# Nanobody substitutions against a gamma-butyrobetaine hydroxylase-like domain

A phenylalanine on one of the target's strands marks this site, offering an aromatic ring amid neighbouring loops and helices. The target is a gamma-butyrobetaine hydroxylase-like N-terminal domain-containing protein from Pseudomonadota, possibly just one domain of it. All structures and outcomes here are computed, and none has been measured at the bench.

Target sequence: MSEAPERIAVTNDRSDLRLTFAQGEPLTLSAHRLRAACKCAHCTRARIDNTFPATFEFLSITDVVPQGHFGINIAFSDGHARGIYPWSYLRAIAAA

Starting nanobody (VHH): EVQLVESGGGLVQAGGSLRLSCVASGIDIEDDLMAWYRQPPGNERDWVATIFLDFTEYADSVKGRFTVSRDNAKNTLYLQMNSLEPEDTATYYCWDYENDIWGQGTLVTVSS

Modelled complex:
């Protein structure tokens, strides 16, 4: 079940995404974890080609844009902005 | 030319099933975030279902009855609609996020 959060925020230092729900604990996801989990076509190709970065350092979130009613698009300081994260996927990332 | 074309709509009795298709041309929809929306008569367009890679999400009103899927070999998005209710009557549209393109819609009418 994918429940939309009541509030979506990026921390002042832009290192973390925070999701607050009507019930339950808030989720906090680092920019690094979000970027490492991107499943866009470009990132998928990079993993197949073994060119996907092993680490991301000093990564920050530069923009968060609603995607319909099911998730968000996240842009990062490395210039990557294709990442789309449905609510269910954000929860899966947090649980991993 | 880039376009999405929906088909499969029609008149069906309550409790029945329909499968909608959305065929893409001019773009490859593999891995694209795509969604189905519907516009009931006299109302605003409402979100129905989304597919992104392996992930799917559904509006509460259709959860358990509708299934969105994709056949990459046919460059086609599907919406399987089961246990249809009169409230599902609407024009159904597919949407591709990366290209911000909509189909022309296919009308579904569910009679009681």
């Amino acid at each position: 079940m994918s429940e939309a959060p009541e509030r979506i925020a990026v921390t002042n230092d832009r290192s973390d995404l925070r999701l607050t729900f009507a019930q339950g604990e808030p989720l906090t996801l680092s920019a690094h974890r979000l970027r490492a989990a991107c499943k866009c076509a470009h990132c998928t190709r990079a993993r197949i080609d073994n060119t996907f970065p092993a680490t991301f350092e000093f990564l920050s979130i530069t923009d968060v844009v609603p995607q319909g009613h099911f998730g968000i698009n996240i842009a990062f300081s490395d210039g990557h902005a294709r990442g789309i994260y449905p609510w269910s996927y954000l929860r899966a990332i947090a649980a991993a | 030319e880039v376009q999405l074309v929906e088909s499969g709509g029609g008149l069906v009795q309550a409790g029945g099933s329909l499968r909608l298709s959305c065929v893409a041309s001019g773009i490859d929809i593999e891995d694209d975030l795509m969604a189905w929306y519907r516009q009931p008569p006299g109302n605003e367009r409402d979100w129905v279902a989304t597919i992104f890679l392996d992930f799917t999400e559904y509006a509460d009103s259709v959860k358990g009855r509708f299934t969105v899927s994709r056949d990459n070999a046919k460059n086609t998005l599907y919406l399987q609609m089961n246990s249809l209710e009169p409230e599902d009557t609407a024009t159904y549209y597919c949407w591709d996020y990366e290209n911000d393109i909509w189909g022309q819609g296919t009308l579904v009418t569910v009679s009681s």

Numbering runs sequentially along each chain, without an antibody scheme. Every substitution is in the binder, and each variant is compared with the parent sequence, meaning the best design up to that point. The starting nanobody has no reliably predicted position on the target.

## Histidine in place of Thr50

Histidine in place of Thr50, in CDR2, scores below the parent sequence. A small hydroxyl-bearing side chain becomes a larger ring, but neither design docks convincingly, so contacts cannot explain the drop.

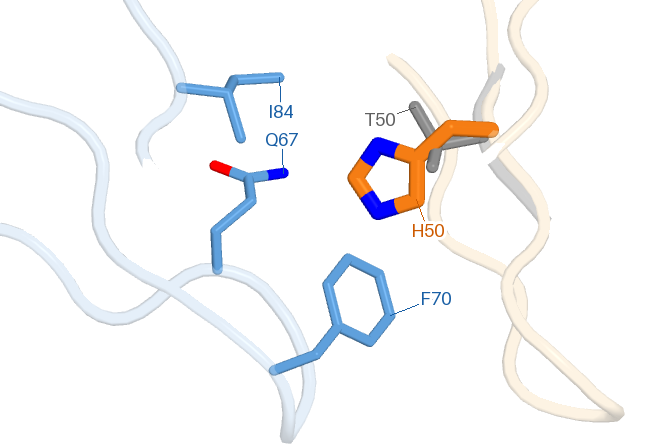
Histidine in place of Thr50 near target Gln67, Phe70 and Ile84, with the old binder laid onto the new pose, the old side chain gray, the new one orange and target residues blue. The close-ups each come from a single predicted structure, whose polar contacts are dashed; a bond that most other predictions lack is treated as absent in the text.

## Aspartate in place of Glu57

With aspartate in place of Glu57, the variant also scores below the parent sequence. This CDR2 substitution keeps the charge and shortens its reach by one carbon. The pose remains uncertain, and glutamate stays.

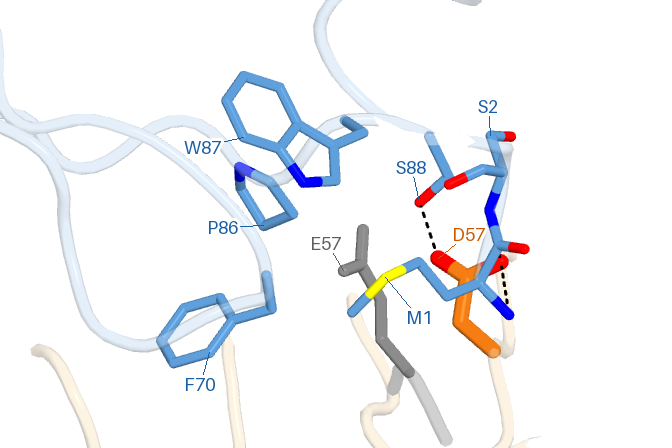
Aspartate in place of Glu57, with target Ser2, Phe70, Pro86, Trp87 and Ser88.

## Valine in place of Asp31

Valine in place of Asp31, in CDR1, scores about level with the parent sequence. Trading an acid for a small hydrophobic branch does not settle the binder's position, and the change is set aside.

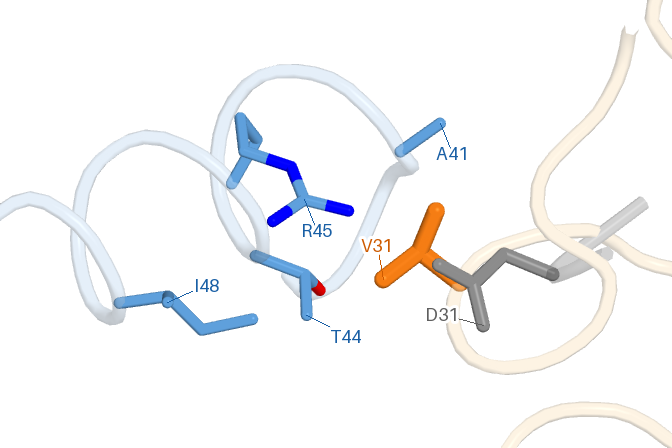
Valine in place of Asp31, with target Ala41, Thr44, Arg45 and Ile48.

## Leucine in place of Phe55

Leucine in place of Phe55 makes little difference. This CDR2 position remains hydrophobic but loses its ring, with no trustworthy interface to inspect. Phenylalanine is retained.

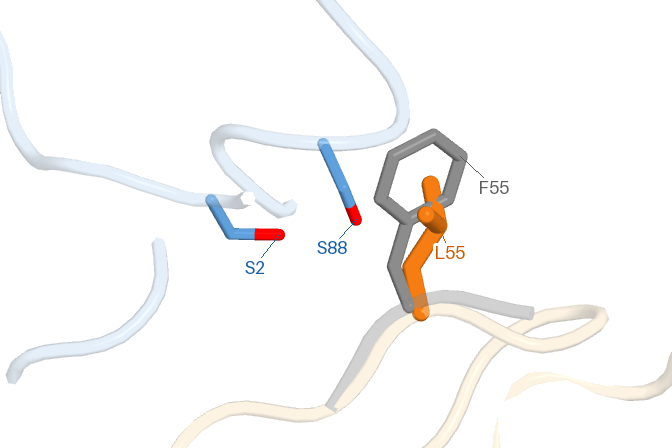
Leucine in place of Phe55 near target Ser2 and Ser88, with the old binder laid onto the new pose.

## Glutamate in place of Thr56

The variant with glutamate in place of Thr56 roughly ties with the parent sequence. Extra negative charge in CDR2 leaves the docking unresolved and is not adopted.

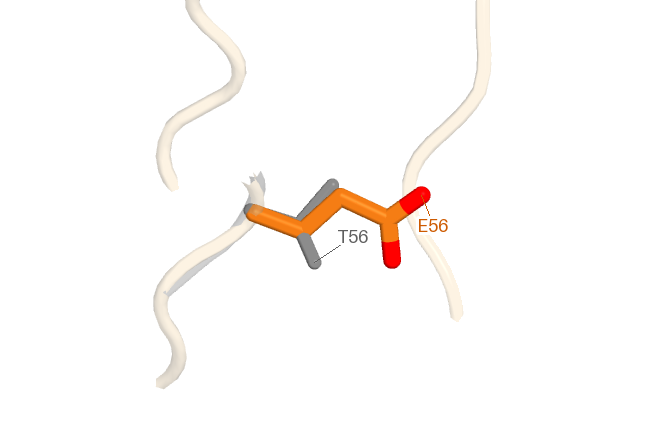
Glutamate in place of Thr56, with the old binder laid onto the new pose and no target residue close enough to draw.

## Serine in place of Asp31

Serine in place of Asp31 scores below the parent sequence. Valine removes the same charge without a penalty, so charge loss alone seems an unlikely cause. There is no dependable pose to suggest another.

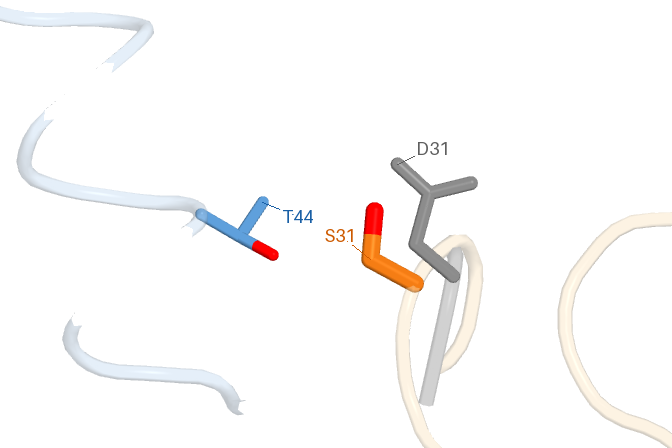
Serine in place of Asp31 near target Thr44, with the old binder laid onto the new pose.

## Glutamate in place of Asp54

Glutamate in place of Asp54 scores far above the parent sequence and is carried forward. With one more carbon in this CDR2 side chain, the nanobody takes up a well-defined predicted pose. Yet Glu54 has no consistent contact with the target, so its own contacts do not explain the gain. An indirect effect on loop shape is one possibility.

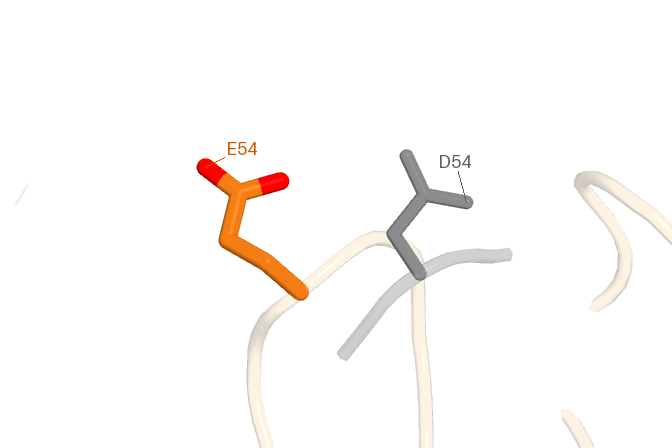
Glutamate in place of Asp54, with no target residue close enough to draw.

## Valine in place of Asp31, alongside Glu54

On this background, valine in place of Asp31 scores below the parent sequence and is dropped. Asp31 rests against target Thr44, whereas valine meets target Ala41. Binder Glu54 gains a salt bridge to target Lys39, but binder Leu33 loses target Pro86, binder Phe52 loses target Tyr89, and binder Glu57 gives up a hydrogen bond to target Ser88. These losses probably outweigh the new charge pair.

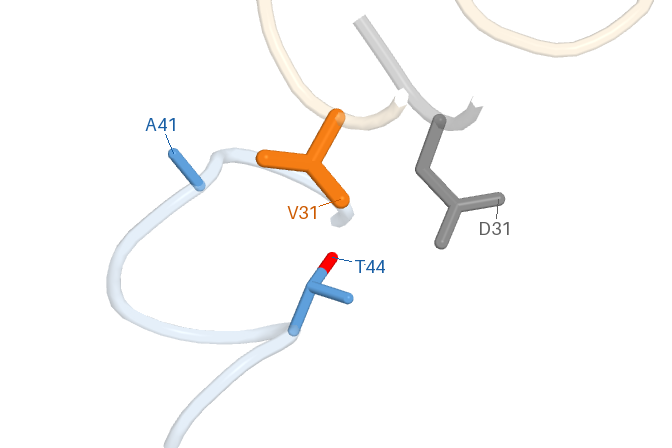
Valine in place of Asp31, with target Ala41 and Thr44.

## Threonine in place of Tyr97

Threonine in place of Tyr97, in CDR3, falls far below the parent sequence. The tyrosine lies against target Gln67 and Ile84 and hydrogen-bonds to the backbone of target Arg82. Without it, the binder cannot be placed reliably. Threonine also has a hydroxyl, but presumably lacks the reach and ring surface to do both jobs.

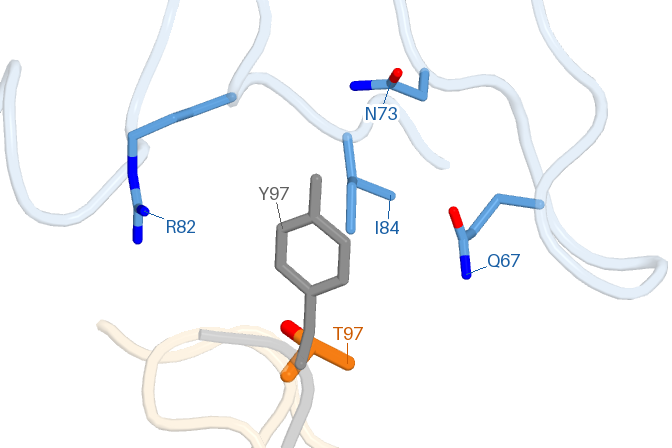
Threonine in place of Tyr97, with target Gln67, Asn73, Arg82 and Ile84.

## Leucine in place of Phe55, alongside Glu54

Leucine in place of Phe55 now scores far below the parent sequence. The ring covers Ser88, Tyr89 and Ala92 on a target helix, and the leucine variant loses its defined pose. A branched side chain may cover this surface less well than a flat ring. The same substitution is neutral in the starting nanobody, plausibly because there is no settled interface there to lose.

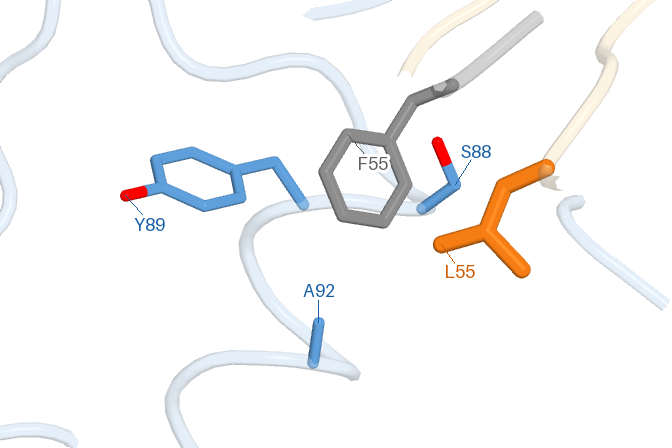
Leucine in place of Phe55, with target Ser88, Tyr89 and Ala92.

## Tryptophan in place of Leu53

Tryptophan in place of Leu53 scores above the parent sequence and is kept along with Glu54. Leucine at this CDR2 position touches target Lys39. Tryptophan preserves that packing, extends to target Thr44 and hydrogen-bonds to the Lys39 backbone. Binder Glu57 also gains a hydrogen bond to target Ser2. The indole likely suits this spot because it combines a broad surface with an NH donor, which the leucine side chain lacks.

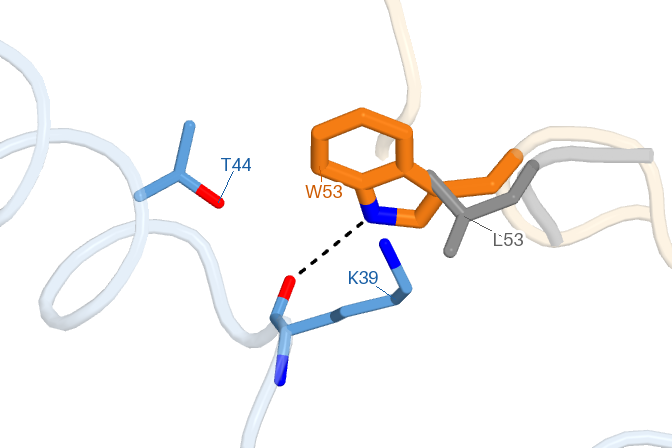
Tryptophan in place of Leu53, with target Lys39 and Thr44.

## Glutamine in place of Phe52

With glutamine in place of Phe52, the variant lands far below the parent sequence. This CDR2 ring sits among target Lys39, Ile84, Pro86 and Tyr89, linking loop, strand and helix. The pose becomes uncertain with glutamine, whose flexible, polar side chain is probably a poor match for that largely nonpolar surface.

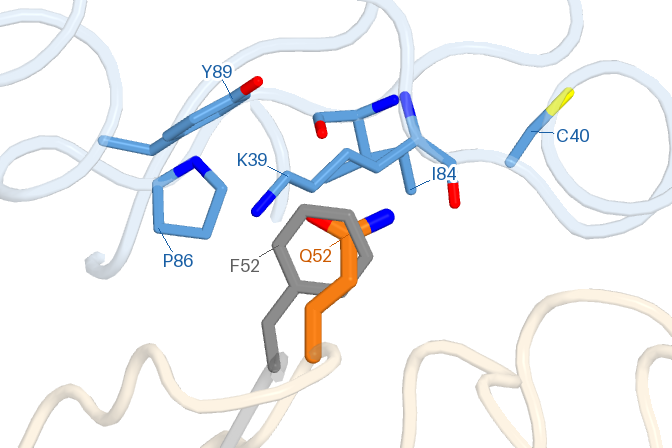
Glutamine in place of Phe52, with target Lys39, Cys40, Ile84, Pro86 and Tyr89.

## Tyrosine in place of Glu98

Tyrosine in place of Glu98, in CDR3, scores far below the parent sequence. The glutamate forms a salt bridge with target Arg82, rests on target Ala41 and hydrogen-bonds to that alanine's backbone. The tyrosine variant has no clear docking position. Losing the carboxylate is a likely cause, although the ring's bulk may contribute.

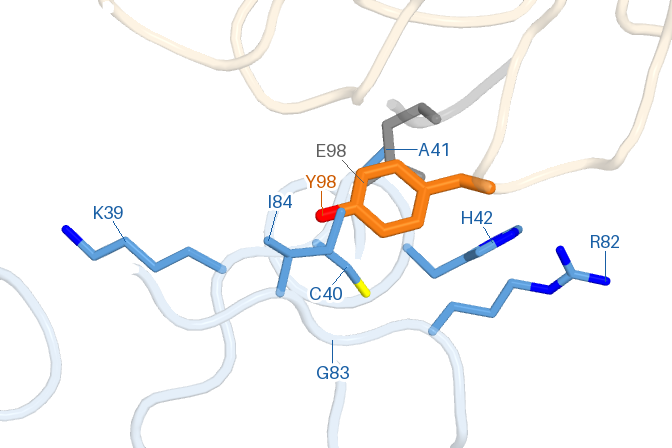
Tyrosine in place of Glu98, with target residues including Ala41, His42 and Arg82.

## Aspartate in place of Leu33

Aspartate in place of Leu33 puts the variant far below the parent sequence. From CDR1, leucine nestles against target Phe70, the phenylalanine that marks the site, and against Ile84 and Pro86. No reliable pose survives the substitution. Burying a charge on this hydrophobic patch would strip away its water without supplying a partner, which probably explains the loss.

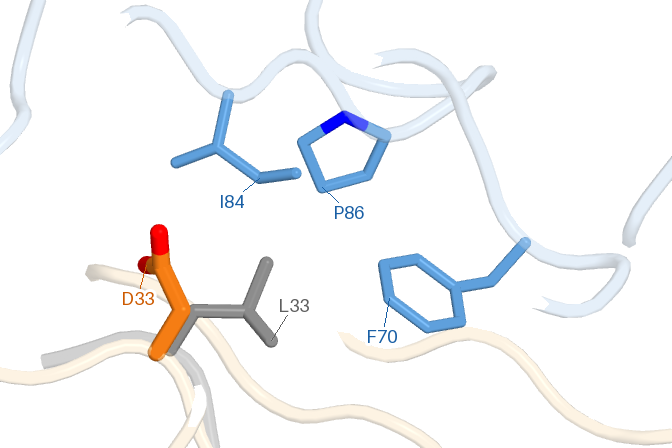
Aspartate in place of Leu33 near target Phe70, Ile84 and Pro86, with the variant laid onto the earlier design's pose.

## Valine in place of Asp31, alongside Trp53 and Glu54

Here valine in place of Asp31 scores above the parent sequence and is carried forward. In this parent, Asp31 no longer holds a consistent target contact, while valine lies against both Ala41 and Thr44 on a target helix. Binder framework residue Trp47 gains contact with target Gly68, although binder Phe52 again loses target Tyr89.

The small hydrophobic branch seems suited to the methyl groups of alanine and threonine, but that alone cannot explain its earlier neutral and unfavorable outcomes. Only Trp53 distinguishes this background from the unfavorable one. It may steady the pose so that valine fits while binder Leu33 and Glu57 keep their contacts.

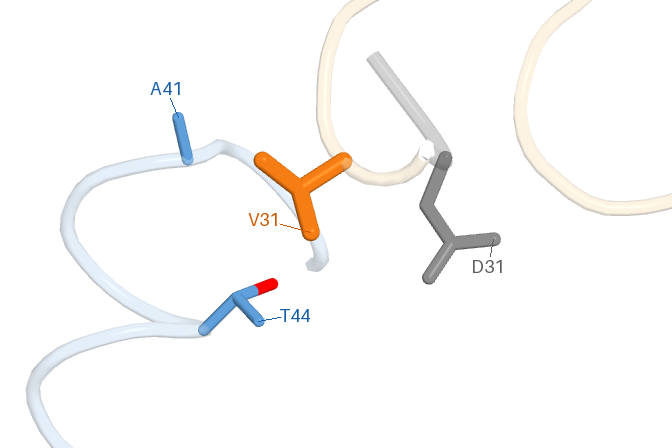
Valine in place of Asp31, with target Ala41 and Thr44.

## Valine in place of Phe52

Valine in place of Phe52 scores far below the parent sequence. The ring still spans target Lys39, Ile84 and Pro86, and the valine variant cannot be docked with confidence. Since nonpolar valine and polar glutamine both fare badly, the position appears to need the ring's size or shape, beyond mere hydrophobicity.

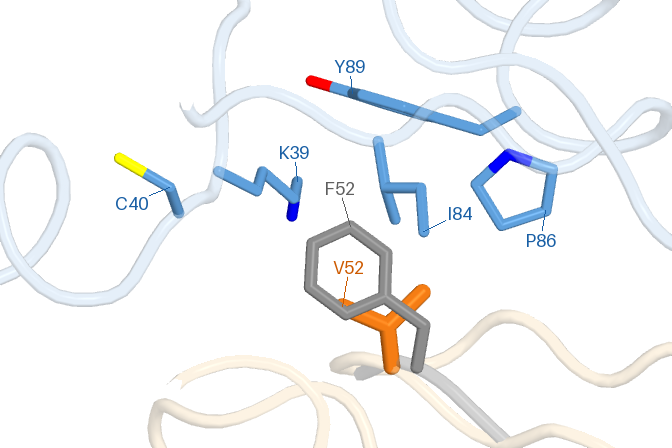
Valine in place of Phe52, with target Lys39, Cys40, Ile84, Pro86 and Tyr89.

## Tyrosine in place of Thr56

Tyrosine in place of Thr56 scores on a par with the parent sequence, so threonine stays. Threonine only grazes target Ser88, and tyrosine merely brushes target Ser2 and Ser88, suggesting a peripheral position. The salt bridge from binder Glu98 to target Arg82 disappears at no evident cost, which hints that the glutamate's value goes beyond that charge pair.

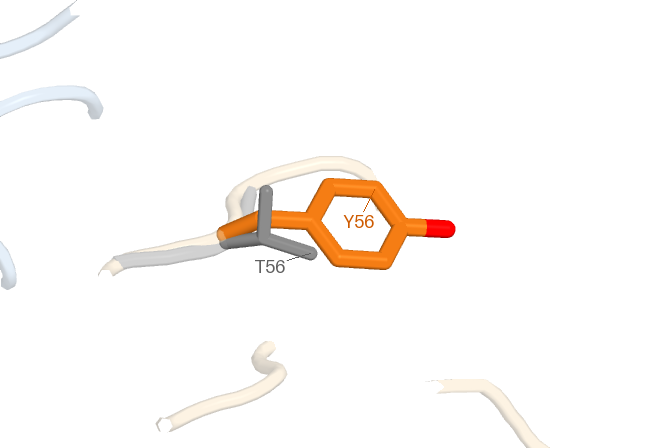
Tyrosine in place of Thr56, with no target residue close enough to draw.

## Val31, Trp53 and Glu54 together

The best design carries valine in place of Asp31, tryptophan in place of Leu53 and glutamate in place of Asp54. It scores far above the starting nanobody, and its interface is predicted with confidence.

Final sequence: EVQLVESGGGLVQAGGSLRLSCVASGIDIEVDLMAWYRQPPGNERDWVATIFWEFTEYADSVKGRFTVSRDNAKNTLYLQMNSLEPEDTATYYCWDYENDIWGQGTLVTVSS

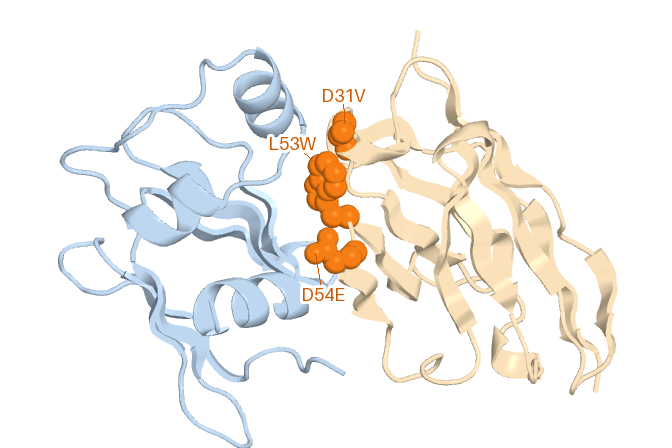
The whole final complex, with the target pale blue, the binder pale orange and the side chains that differ from the start as orange spheres.

## What the target wants from a binder

The predictions favor hydrophobic cover over target Phe70, Ile84 and Pro86, supplied by binder Leu33 and Phe52. Binder Trp47, Thr50 and Trp95 also surround Phe70, though neither tryptophan is tested by substitution. Aromatic side chains are preferred at binder position 55, against the target helix bearing Tyr89, and at positions 53 and 97, where tryptophan and tyrosine combine packing with hydrogen bonds to the target backbone.

Among polar positions, the predictions favor binder Glu98 facing target Ala41 and Arg82. Binder Glu57 hydrogen-bonds to target Ser2 and Ser88 and to the backbone of Trp87 and Ser88, although its advantage over aspartate is seen only before a pose emerges. Glutamate is strongly favored over aspartate at binder position 54, despite having no steady partner. Valine at binder position 31 helps only once Trp53 has joined Glu54, so a rejected substitution can deserve another look when the interface changes.

For predicted binding, the binder changes to avoid are an acid at position 33, smaller non-aromatic side chains at 52, 55 or 97, and a bulky neutral ring at 98. Neither substitution at position 56 offers a gain.